Antibody Fv design against a staphylococcal CHAP domain

The target was a CHAP domain-containing protein from Staphylococcus, and the sequence used may represent just one domain of it. The site was a surface made up of strands, loops and a helical segment, with a mix of polar, acidic and hydrophobic side chains. All structures and outcomes described here came from computational models and have not been checked by experiment.

Target sequence: MKYNTYAKGQCTYYVFDRVKEDHHLISNQWGDAKYWANKAKKQGYTVNENPTKGSILHYPKGKHGHVAYVEQVNNDGSLIVSDMNFRKPYEITTRFVDVYQVDQFNYIHPKSNTDMT

Starting Fv: VH: EVQLQESGPSLVKPSQTLSLTCSVTGDSIKKYYWSWIRKFPGNKLEYMGYIKRKGGTYYHPSLKSRISITRDTSKNQYYLQLNSVTTEDTATYYCARNSGGYWGQGTSVTVSS VL: DIVLTQSPATLSVTPGDSVSLSCRASQSITNSLHWYQQKSHESPRLLIKYTQFLESGIPSRFSGSGSGTDFTLSINSVETEDFGMYFCQQSYNDPYTFGGGTKLEIK

Structure prediction before any mutation:
Amino acid sequence: MKYNTYAKGQCTYYVFDRVKEDHHLISNQWGDAKYWANKAKKQGYTVNENPTKGSILHYPKGKHGHVAYVEQVNNDGSLIVSDMNFRKPYEITTRFVDVYQVDQFNYIHPKSNTDMT
Amino acid sequence: EVQLQESGPSLVKPSQTLSLTCSVTGDSIKKYYWSWIRKFPGNKLEYMGYIKRKGGTYYHPSLKSRISITRDTSKNQYYLQLNSVTTEDTATYYCARNSGGYWGQGTSVTVSS
Amino acid sequence: DIVLTQSPATLSVTPGDSVSLSCRASQSITNSLHWYQQKSHESPRLLIKYTQFLESGIPSRFSGSGSGTDFTLSINSVETEDFGMYFCQQSYNDPYTFGGGTKLEIK
Repeated sequence: MKYNTYAKGQCTYYVFDRVKEDHHLISNQWGDAKYWANKAKKQGYTVNENPTKGSILHYPKGKHGHVAYVEQVNNDGSLIVSDMNFRKPYEITTRFVDVYQVDQFNYIHPKSNTDMT
Repeated sequence: EVQLQESGPSLVKPSQTLSLTCSVTGDSIKKYYWSWIRKFPGNKLEYMGYIKRKGGTYYHPSLKSRISITRDTSKNQYYLQLNSVTTEDTATYYCARNSGGYWGQGTSVTVSS
Repeated sequence: DIVLTQSPATLSVTPGDSVSLSCRASQSITNSLHWYQQKSHESPRLLIKYTQFLESGIPSRFSGSGSGTDFTLSINSVETEDFGMYFCQQSYNDPYTFGGGTKLEIK
């Protein structure tokens, strides 16, 4: 099943679609963002502290957690990410993540879409 | 608040070594890359080099044979050493966090006999 | 070295005008372009990083746009505190380089 089952307006919905646009896949059944890293690990996805373009920045704290798509890794190790519902539902933002903050997150690495067919 | 302050001589004779210190307060120098930048008469800016979080360095190729950037993490300071100076090294020298958000006030250095 | 060409060299405006400052790179630098303000007798102040990201504490009347080789700093409704020099700087390739600057002055 490759369709998006995450709640519209939420970061999970946005990241699922963004990963799909990049020809990669993640599960449509990981639930709230806070659970994504553990669910991904149990399903054989690589989860580590090393961001790459196309990986998912994972923040597990708060009521639901948060996820963002890593758009760019800069020379000094800082990031540019995109997400939804960082400020309010349905709003897409592009944000700068300082190199100091990068080490405070884990990163989920999607699998190739061809591996999921 | 992060603050940077340059210190060192305002006058250096040709062929001598220019040595400057940047004292950093409000954050640990181990967290970021730290730069030396100079502004020549006529408002031309040159990015001289930087020291990385793990202590490695990058130097502008035109300066590579005579520049050294080092640090002392226990004093939260980093340093510029520029050997064999000439009058063409006369400039205002700035220390800055490499991301560009914090700069020292600048120190004017004249190279003259 | 990547050359950054800023234009115009001087821009004279009245407070309240909206202005755009140009920076052109000699080769593509993707979005690795940063904007600084420098007032007389002060150190440079970072305004915009990576083309569009406003530095903390910088008023929202400043914005940046562009990509590749052509970049713009925009100031919506110039205030008297905005007069001074503006420099672009690239961090795409070593050595990092600065543009020659644009002077924003009161008409």

Residues were numbered sequentially along each chain, without an antibody numbering scheme. In the starting model, heavy-chain Lys31 and Tyr32 lay against the target helix at Tyr100, with Tyr32 also reaching Val99, and heavy-chain Tyr33 met the target's loop residue Asp76. Light-chain Lys49, Tyr50 and Phe53 together covered the target's strand residues Asn74, Ile80, Thr94, Arg95 and Phe96. Light-chain Asn31 hydrogen-bonded to target Gln72, and the backbone of light-chain Ser91 to target Asn75. Each candidate was compared with the parent sequence, meaning the best design up to that point.

Heavy-chain Arg53Asn, in CDR-H2, ranked about level with the starting design. The arginine had only grazed target Asp76 and Val99, and the shorter asparagine made no consistent contact. So marginal an interaction apparently cost little to lose, and the parent sequence stayed as it was.

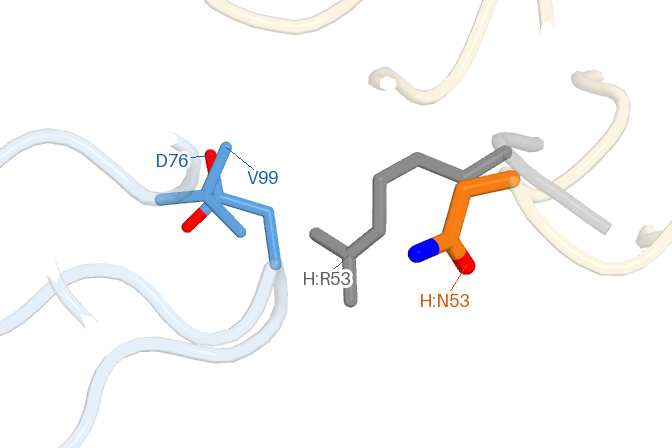
Heavy-chain Arg53Asn near target Asp76 and Val99, with the old side chain in gray, the new one in orange and target residues in blue. Throughout, dashed lines are the polar contacts of just the one model drawn; the text goes by what most predictions agree on, which may be fewer bonds.

Heavy-chain Asp27Arg, in CDR-H1, ranked better. The aspartate had not engaged the target, whereas the arginine lay against target Tyr100, and heavy-chain Arg97 gained a salt bridge to target Asp98. Replacing a negative charge with a positive one plausibly suited a site bearing several aspartates, although the benefit could have come from either the new residue or the removal of the old. This candidate became the parent sequence.

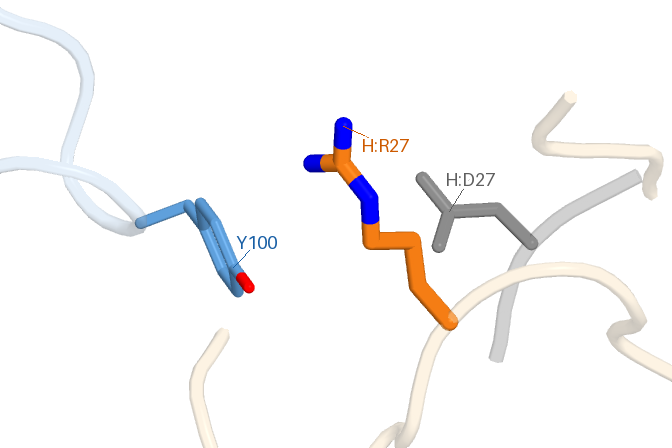
Heavy-chain Asp27Arg beside target Tyr100.

Light-chain Phe53Asp, in CDR-L2, was expected to reduce affinity sharply. The phenylalanine had rested on target Ile80, Thr94, Arg95 and Phe96, and with aspartate the model could no longer place the antibody reliably. A small, charged side chain probably could not cover this largely nonpolar patch and would be costly to bury there, even with target Arg95 nearby. Phe53 was retained.

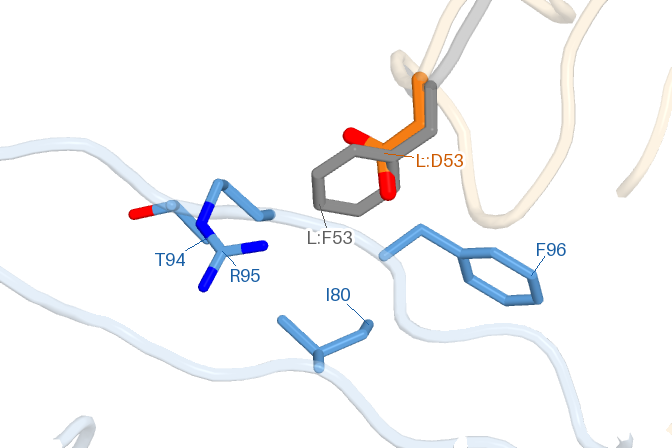
Light-chain Phe53Asp, with the variant superimposed on the earlier design's pose, shown with target Ile80, Thr94, Arg95 and Phe96.

Light-chain Lys49Val, in the framework just before CDR-L2, left the ranking essentially unchanged. Valine leaned against target Phe96 as lysine had done, suggesting that the contact relied on the hydrocarbon portion of the side chain more than on its charge. The mutation was not adopted.

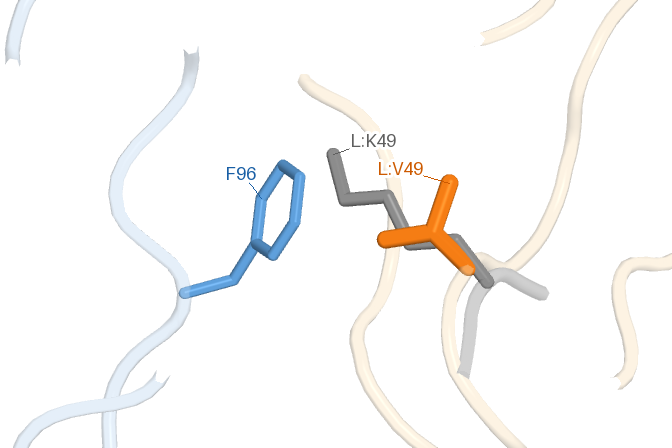
Light-chain Lys49Val next to target Phe96.

Heavy-chain Ser99Arg, in CDR-H3, ranked worse. Serine had only brushed target Asp76, and arginine made fuller contact with it but formed no salt bridge. Meanwhile, heavy-chain Arg27 lost its contact with target Tyr100. The long side chain may have been hard to accommodate without shifting the heavy chain, so a nearby acidic residue was not reason enough to add a positive charge. Serine stayed.

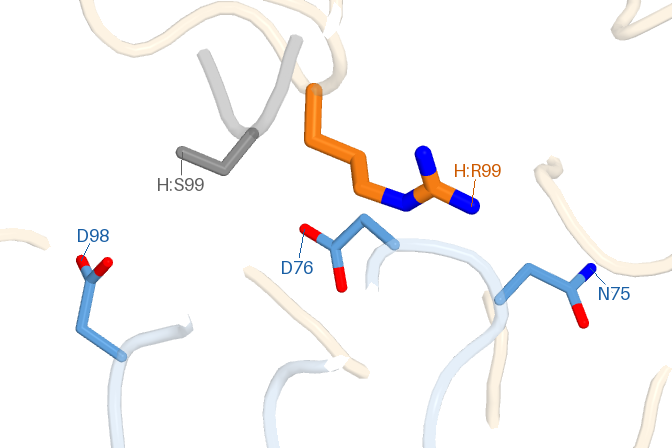
Heavy-chain Ser99Arg with target Asn75, Asp76 and Asp98.

Heavy-chain Arg27Met, back in CDR-H1, was expected neither to help nor to hurt. Methionine did not maintain the arginine's contact with target Tyr100. Since a neutral residue without that contact did about as well, the earlier gain at this position probably owed more to removing the aspartate than to anything specific to arginine. The parent sequence kept Arg27.

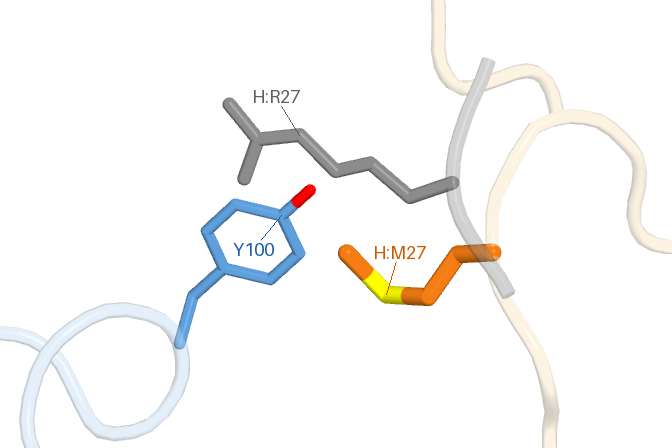
Heavy-chain Arg27Met near target Tyr100.

Heavy-chain Asn98Ala, in CDR-H3, made no appreciable difference to the ranking. Asparagine had been at the very edge of contact with target Asp76, and alanine did not engage the target. The amide seemed to contribute little to the interface, but removing it offered no advantage, and it was left in place.

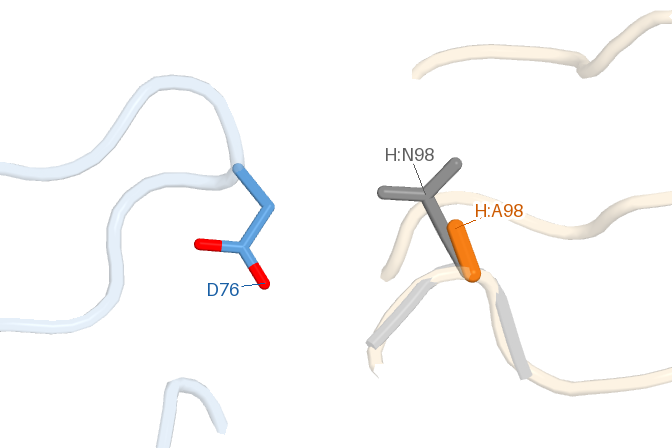
Heavy-chain Asn98Ala near target Asp76.

Heavy-chain Tyr33Arg, in CDR-H1, ranked alongside the parent sequence. The tyrosine's contact with target Asp76 gave way to a hydrogen bond from arginine to the backbone of target Asn75. One interaction may simply have offset the other, which suggested that this polar loop did not require an aromatic partner. The mutation was not carried forward.

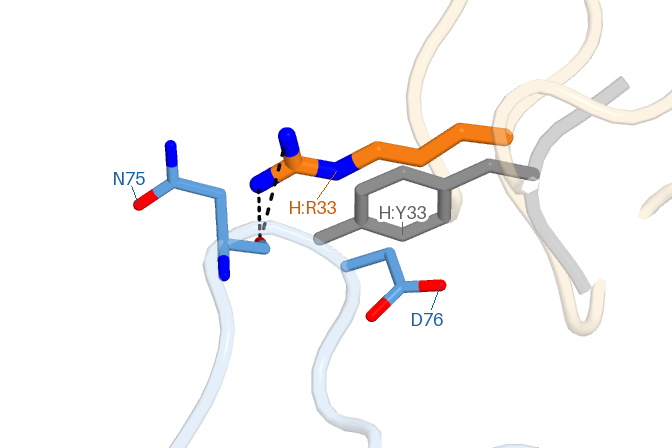
Heavy-chain Tyr33Arg beside target Asn75 and Asp76.

Heavy-chain Gly100Ala, in CDR-H3, had no clear effect on predicted affinity. Neither residue made a lasting contact with the target. The loop appeared to tolerate an added methyl group without profiting from it, and glycine remained.

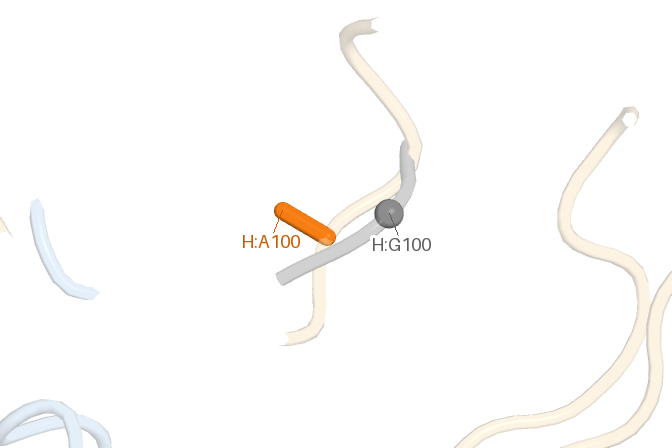
Heavy-chain Gly100Ala, with no target residue close enough to be drawn.

Heavy-chain Arg97His, at the base of CDR-H3, was expected to hurt. Arginine had formed the salt bridge to target Asp98, while histidine made no persistent contact. Histidine is shorter and mostly uncharged at neutral pH, so it probably lacked both the reach and the charge to pair with the carboxylate. Arg97 was kept.

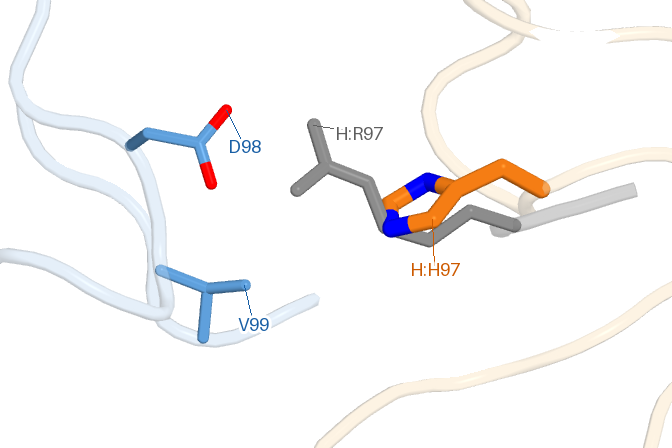
Heavy-chain Arg97His with target Asp98 and Val99.

With light-chain Tyr92Phe, in CDR-L3, the ranking held steady. Tyrosine had made only glancing contact with target Asn75, and phenylalanine lost it. The hydroxyl group seemed dispensable, and the parent sequence was left unaltered.

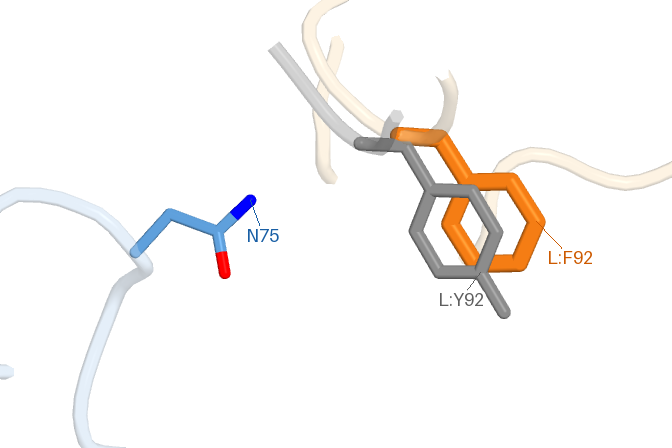
Light-chain Tyr92Phe near target Asn75.

Light-chain Lys49Arg ranked much like the parent sequence. Arginine preserved this framework position's contact with target Phe96 and gained no salt bridge to the nearby target Asp98. As with valine, the same contact came with the same outcome, and lysine was retained.

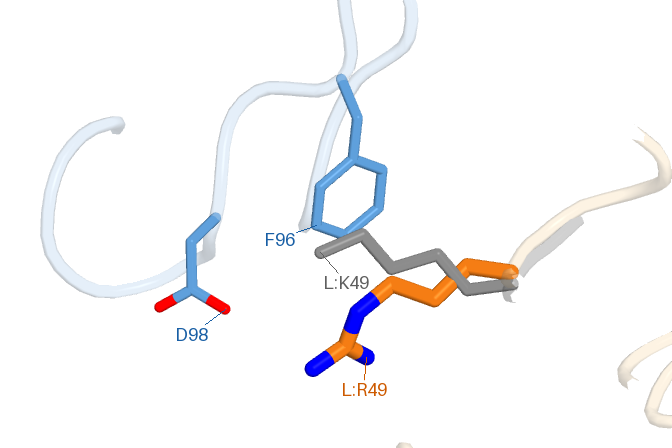
Light-chain Lys49Arg with target Phe96 and Asp98.

Heavy-chain Tyr32Thr, in CDR-H1, was expected to enhance affinity. Tyrosine had lain against target Val99 and Tyr100. Threonine gave up Tyr100, kept Val99 and added a hydrogen bond to the backbone of target Asp76, while the neighboring heavy-chain Tyr33 gained one to the backbone of target Asn75. Threonine offers both a hydroxyl for a backbone partner and a methyl for a nonpolar one, and its smaller size may have let CDR-H1 settle closer to the target loop. This candidate became the new parent sequence.

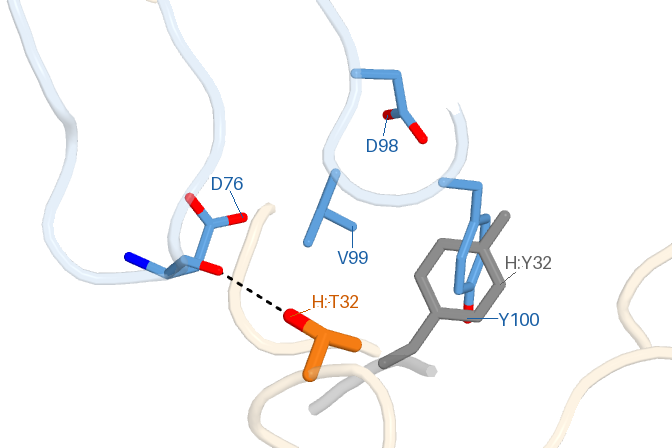
Heavy-chain Tyr32Thr with target Asp76, Asp98, Val99 and Tyr100.

Heavy-chain Arg97Asp, in CDR-H3, ranked worse. In the current parent sequence, arginine both paired with target Asp98 and lay against target Tyr100. Aspartate did neither, and heavy-chain Thr32 also lost its hydrogen bond to the target Asp76 backbone and its contact with target Val99. Repulsion between the carboxylates may have disturbed the surrounding interface. Together with the histidine result, this pointed to a need for a long, positively charged side chain, and Arg97 stayed.

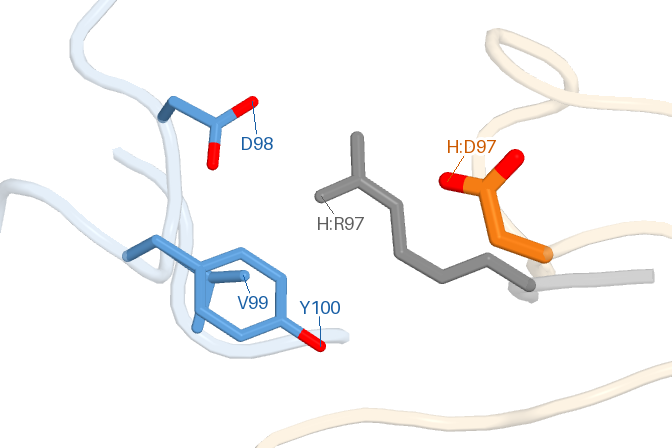
Heavy-chain Arg97Asp with target Asp98, Val99 and Tyr100.

Light-chain Lys49Thr was predicted to leave affinity about where it was. Threonine still touched target Phe96, and heavy-chain Tyr102 picked up a contact with target Tyr100 that brought no evident benefit. Lysine, valine, arginine and threonine had all met Phe96 and ranked similarly, so this framework position appeared tolerant of both size and charge. The mutation was not kept.

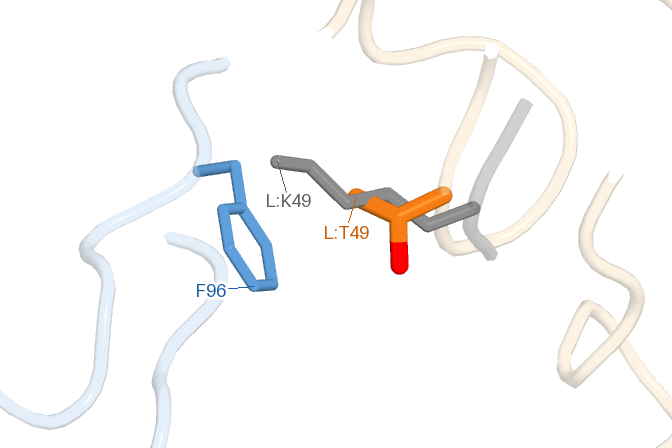
Light-chain Lys49Thr next to target Phe96.

Heavy-chain Tyr33Asn, in CDR-H1, ranked better. Tyrosine had been hydrogen-bonding to the backbone of target Asn75 while resting against Asn75 and Asp76, and asparagine kept only the hydrogen bond. The contacts alone did not explain the gain. Arginine had made the same kind of bond without improving an earlier parent sequence, so a compact side chain may have supplied it with less crowding, possibly helped by the adjacent heavy-chain Thr32. Asn33 was taken into the parent sequence.

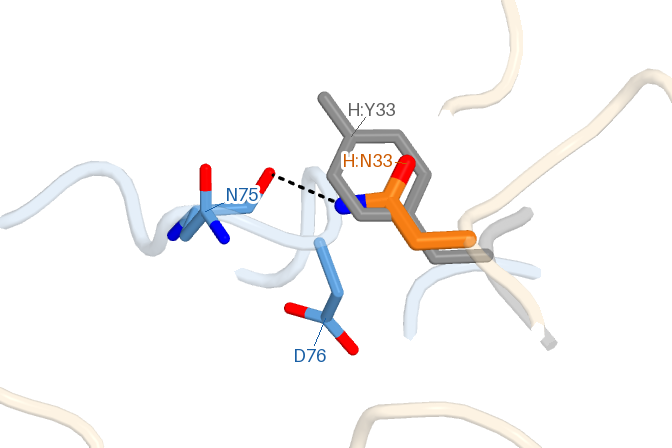
Heavy-chain Tyr33Asn beside target Asn75 and Asp76.

Heavy-chain Arg53Lys, in CDR-H2, ranked neither better nor worse. By this stage the arginine was hydrogen-bonding to the backbone of target Asp76, and lysine held no regular contact. That bond apparently added little, in keeping with the earlier tolerance of asparagine here. The parent sequence was unchanged.

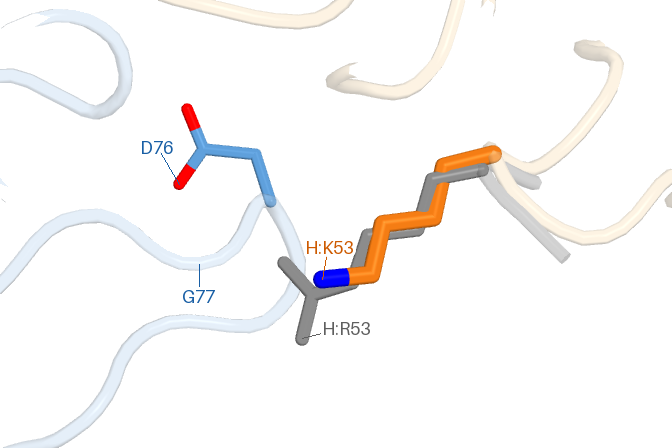
Heavy-chain Arg53Lys with target Asp76 and Gly77.

The best design overall carried heavy-chain Asp27Arg/Tyr32Thr/Tyr33Asn, all in CDR-H1, with the original light chain. It ranked far better than the starting design, and its interface was predicted with confidence.

Final Fv: VH: EVQLQESGPSLVKPSQTLSLTCSVTGRSIKKTNWSWIRKFPGNKLEYMGYIKRKGGTYYHPSLKSRISITRDTSKNQYYLQLNSVTTEDTATYYCARNSGGYWGQGTSVTVSS VL: DIVLTQSPATLSVTPGDSVSLSCRASQSITNSLHWYQQKSHESPRLLIKYTQFLESGIPSRFSGSGSGTDFTLSINSVETEDFGMYFCQQSYNDPYTFGGGTKLEIK

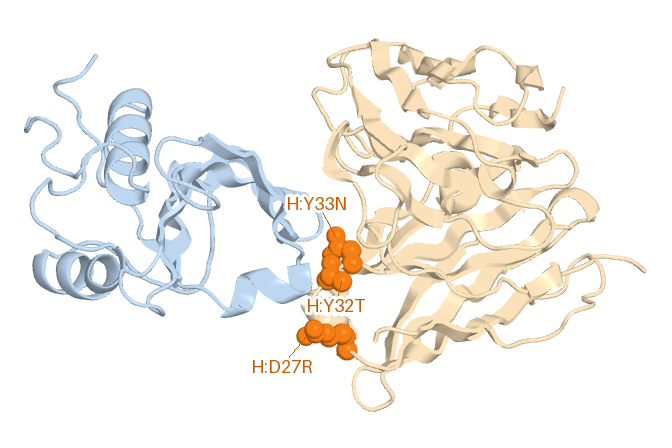
The final complex, with the target in pale blue, the Fv in pale orange and side chains that differ from the start as orange spheres.

In this model, the target loop was held by hydrogen bonds: heavy-chain Asn33, heavy-chain Tyr50 and light-chain Tyr96 bonded to Asn75, and heavy-chain Thr32, Arg53 and Ser99 to Asp76. Target Tyr100 was surrounded by heavy-chain Val2, Arg27, Arg97 and Tyr102. Salt bridges joined heavy-chain Arg97 to target Asp98 and heavy-chain Lys31 to target Asp103. The light chain still covered the strands and hydrogen-bonded to target Gln72.

Taken together, the predictions favored a binder that matched the different chemistries of this site. Over target Ile80 and Phe96, they favored a large nonpolar side chain such as light-chain Phe53, flanked by light-chain Tyr50, which was never varied. Opposite target Asp98, they favored the reach and positive charge of heavy-chain Arg97. Against the backbone of target Asn75 and Asp76, compact hydrogen-bonding residues, heavy-chain Thr32 and Asn33, were preferred to tyrosines. At heavy-chain position 27, either arginine or methionine appeared preferable to aspartate.

The models argued against aspartate at light-chain position 53 or heavy-chain positions 27 and 97, histidine at heavy-chain position 97, and a bulky arginine at heavy-chain position 99. Light-chain positions 49 and 92 and heavy-chain positions 53, 98 and 100 tolerated the mutations tried but gained nothing from them. Extra contact did not by itself improve predicted affinity, and the size and charge of each side chain seemed to matter more than how much of the target it touched.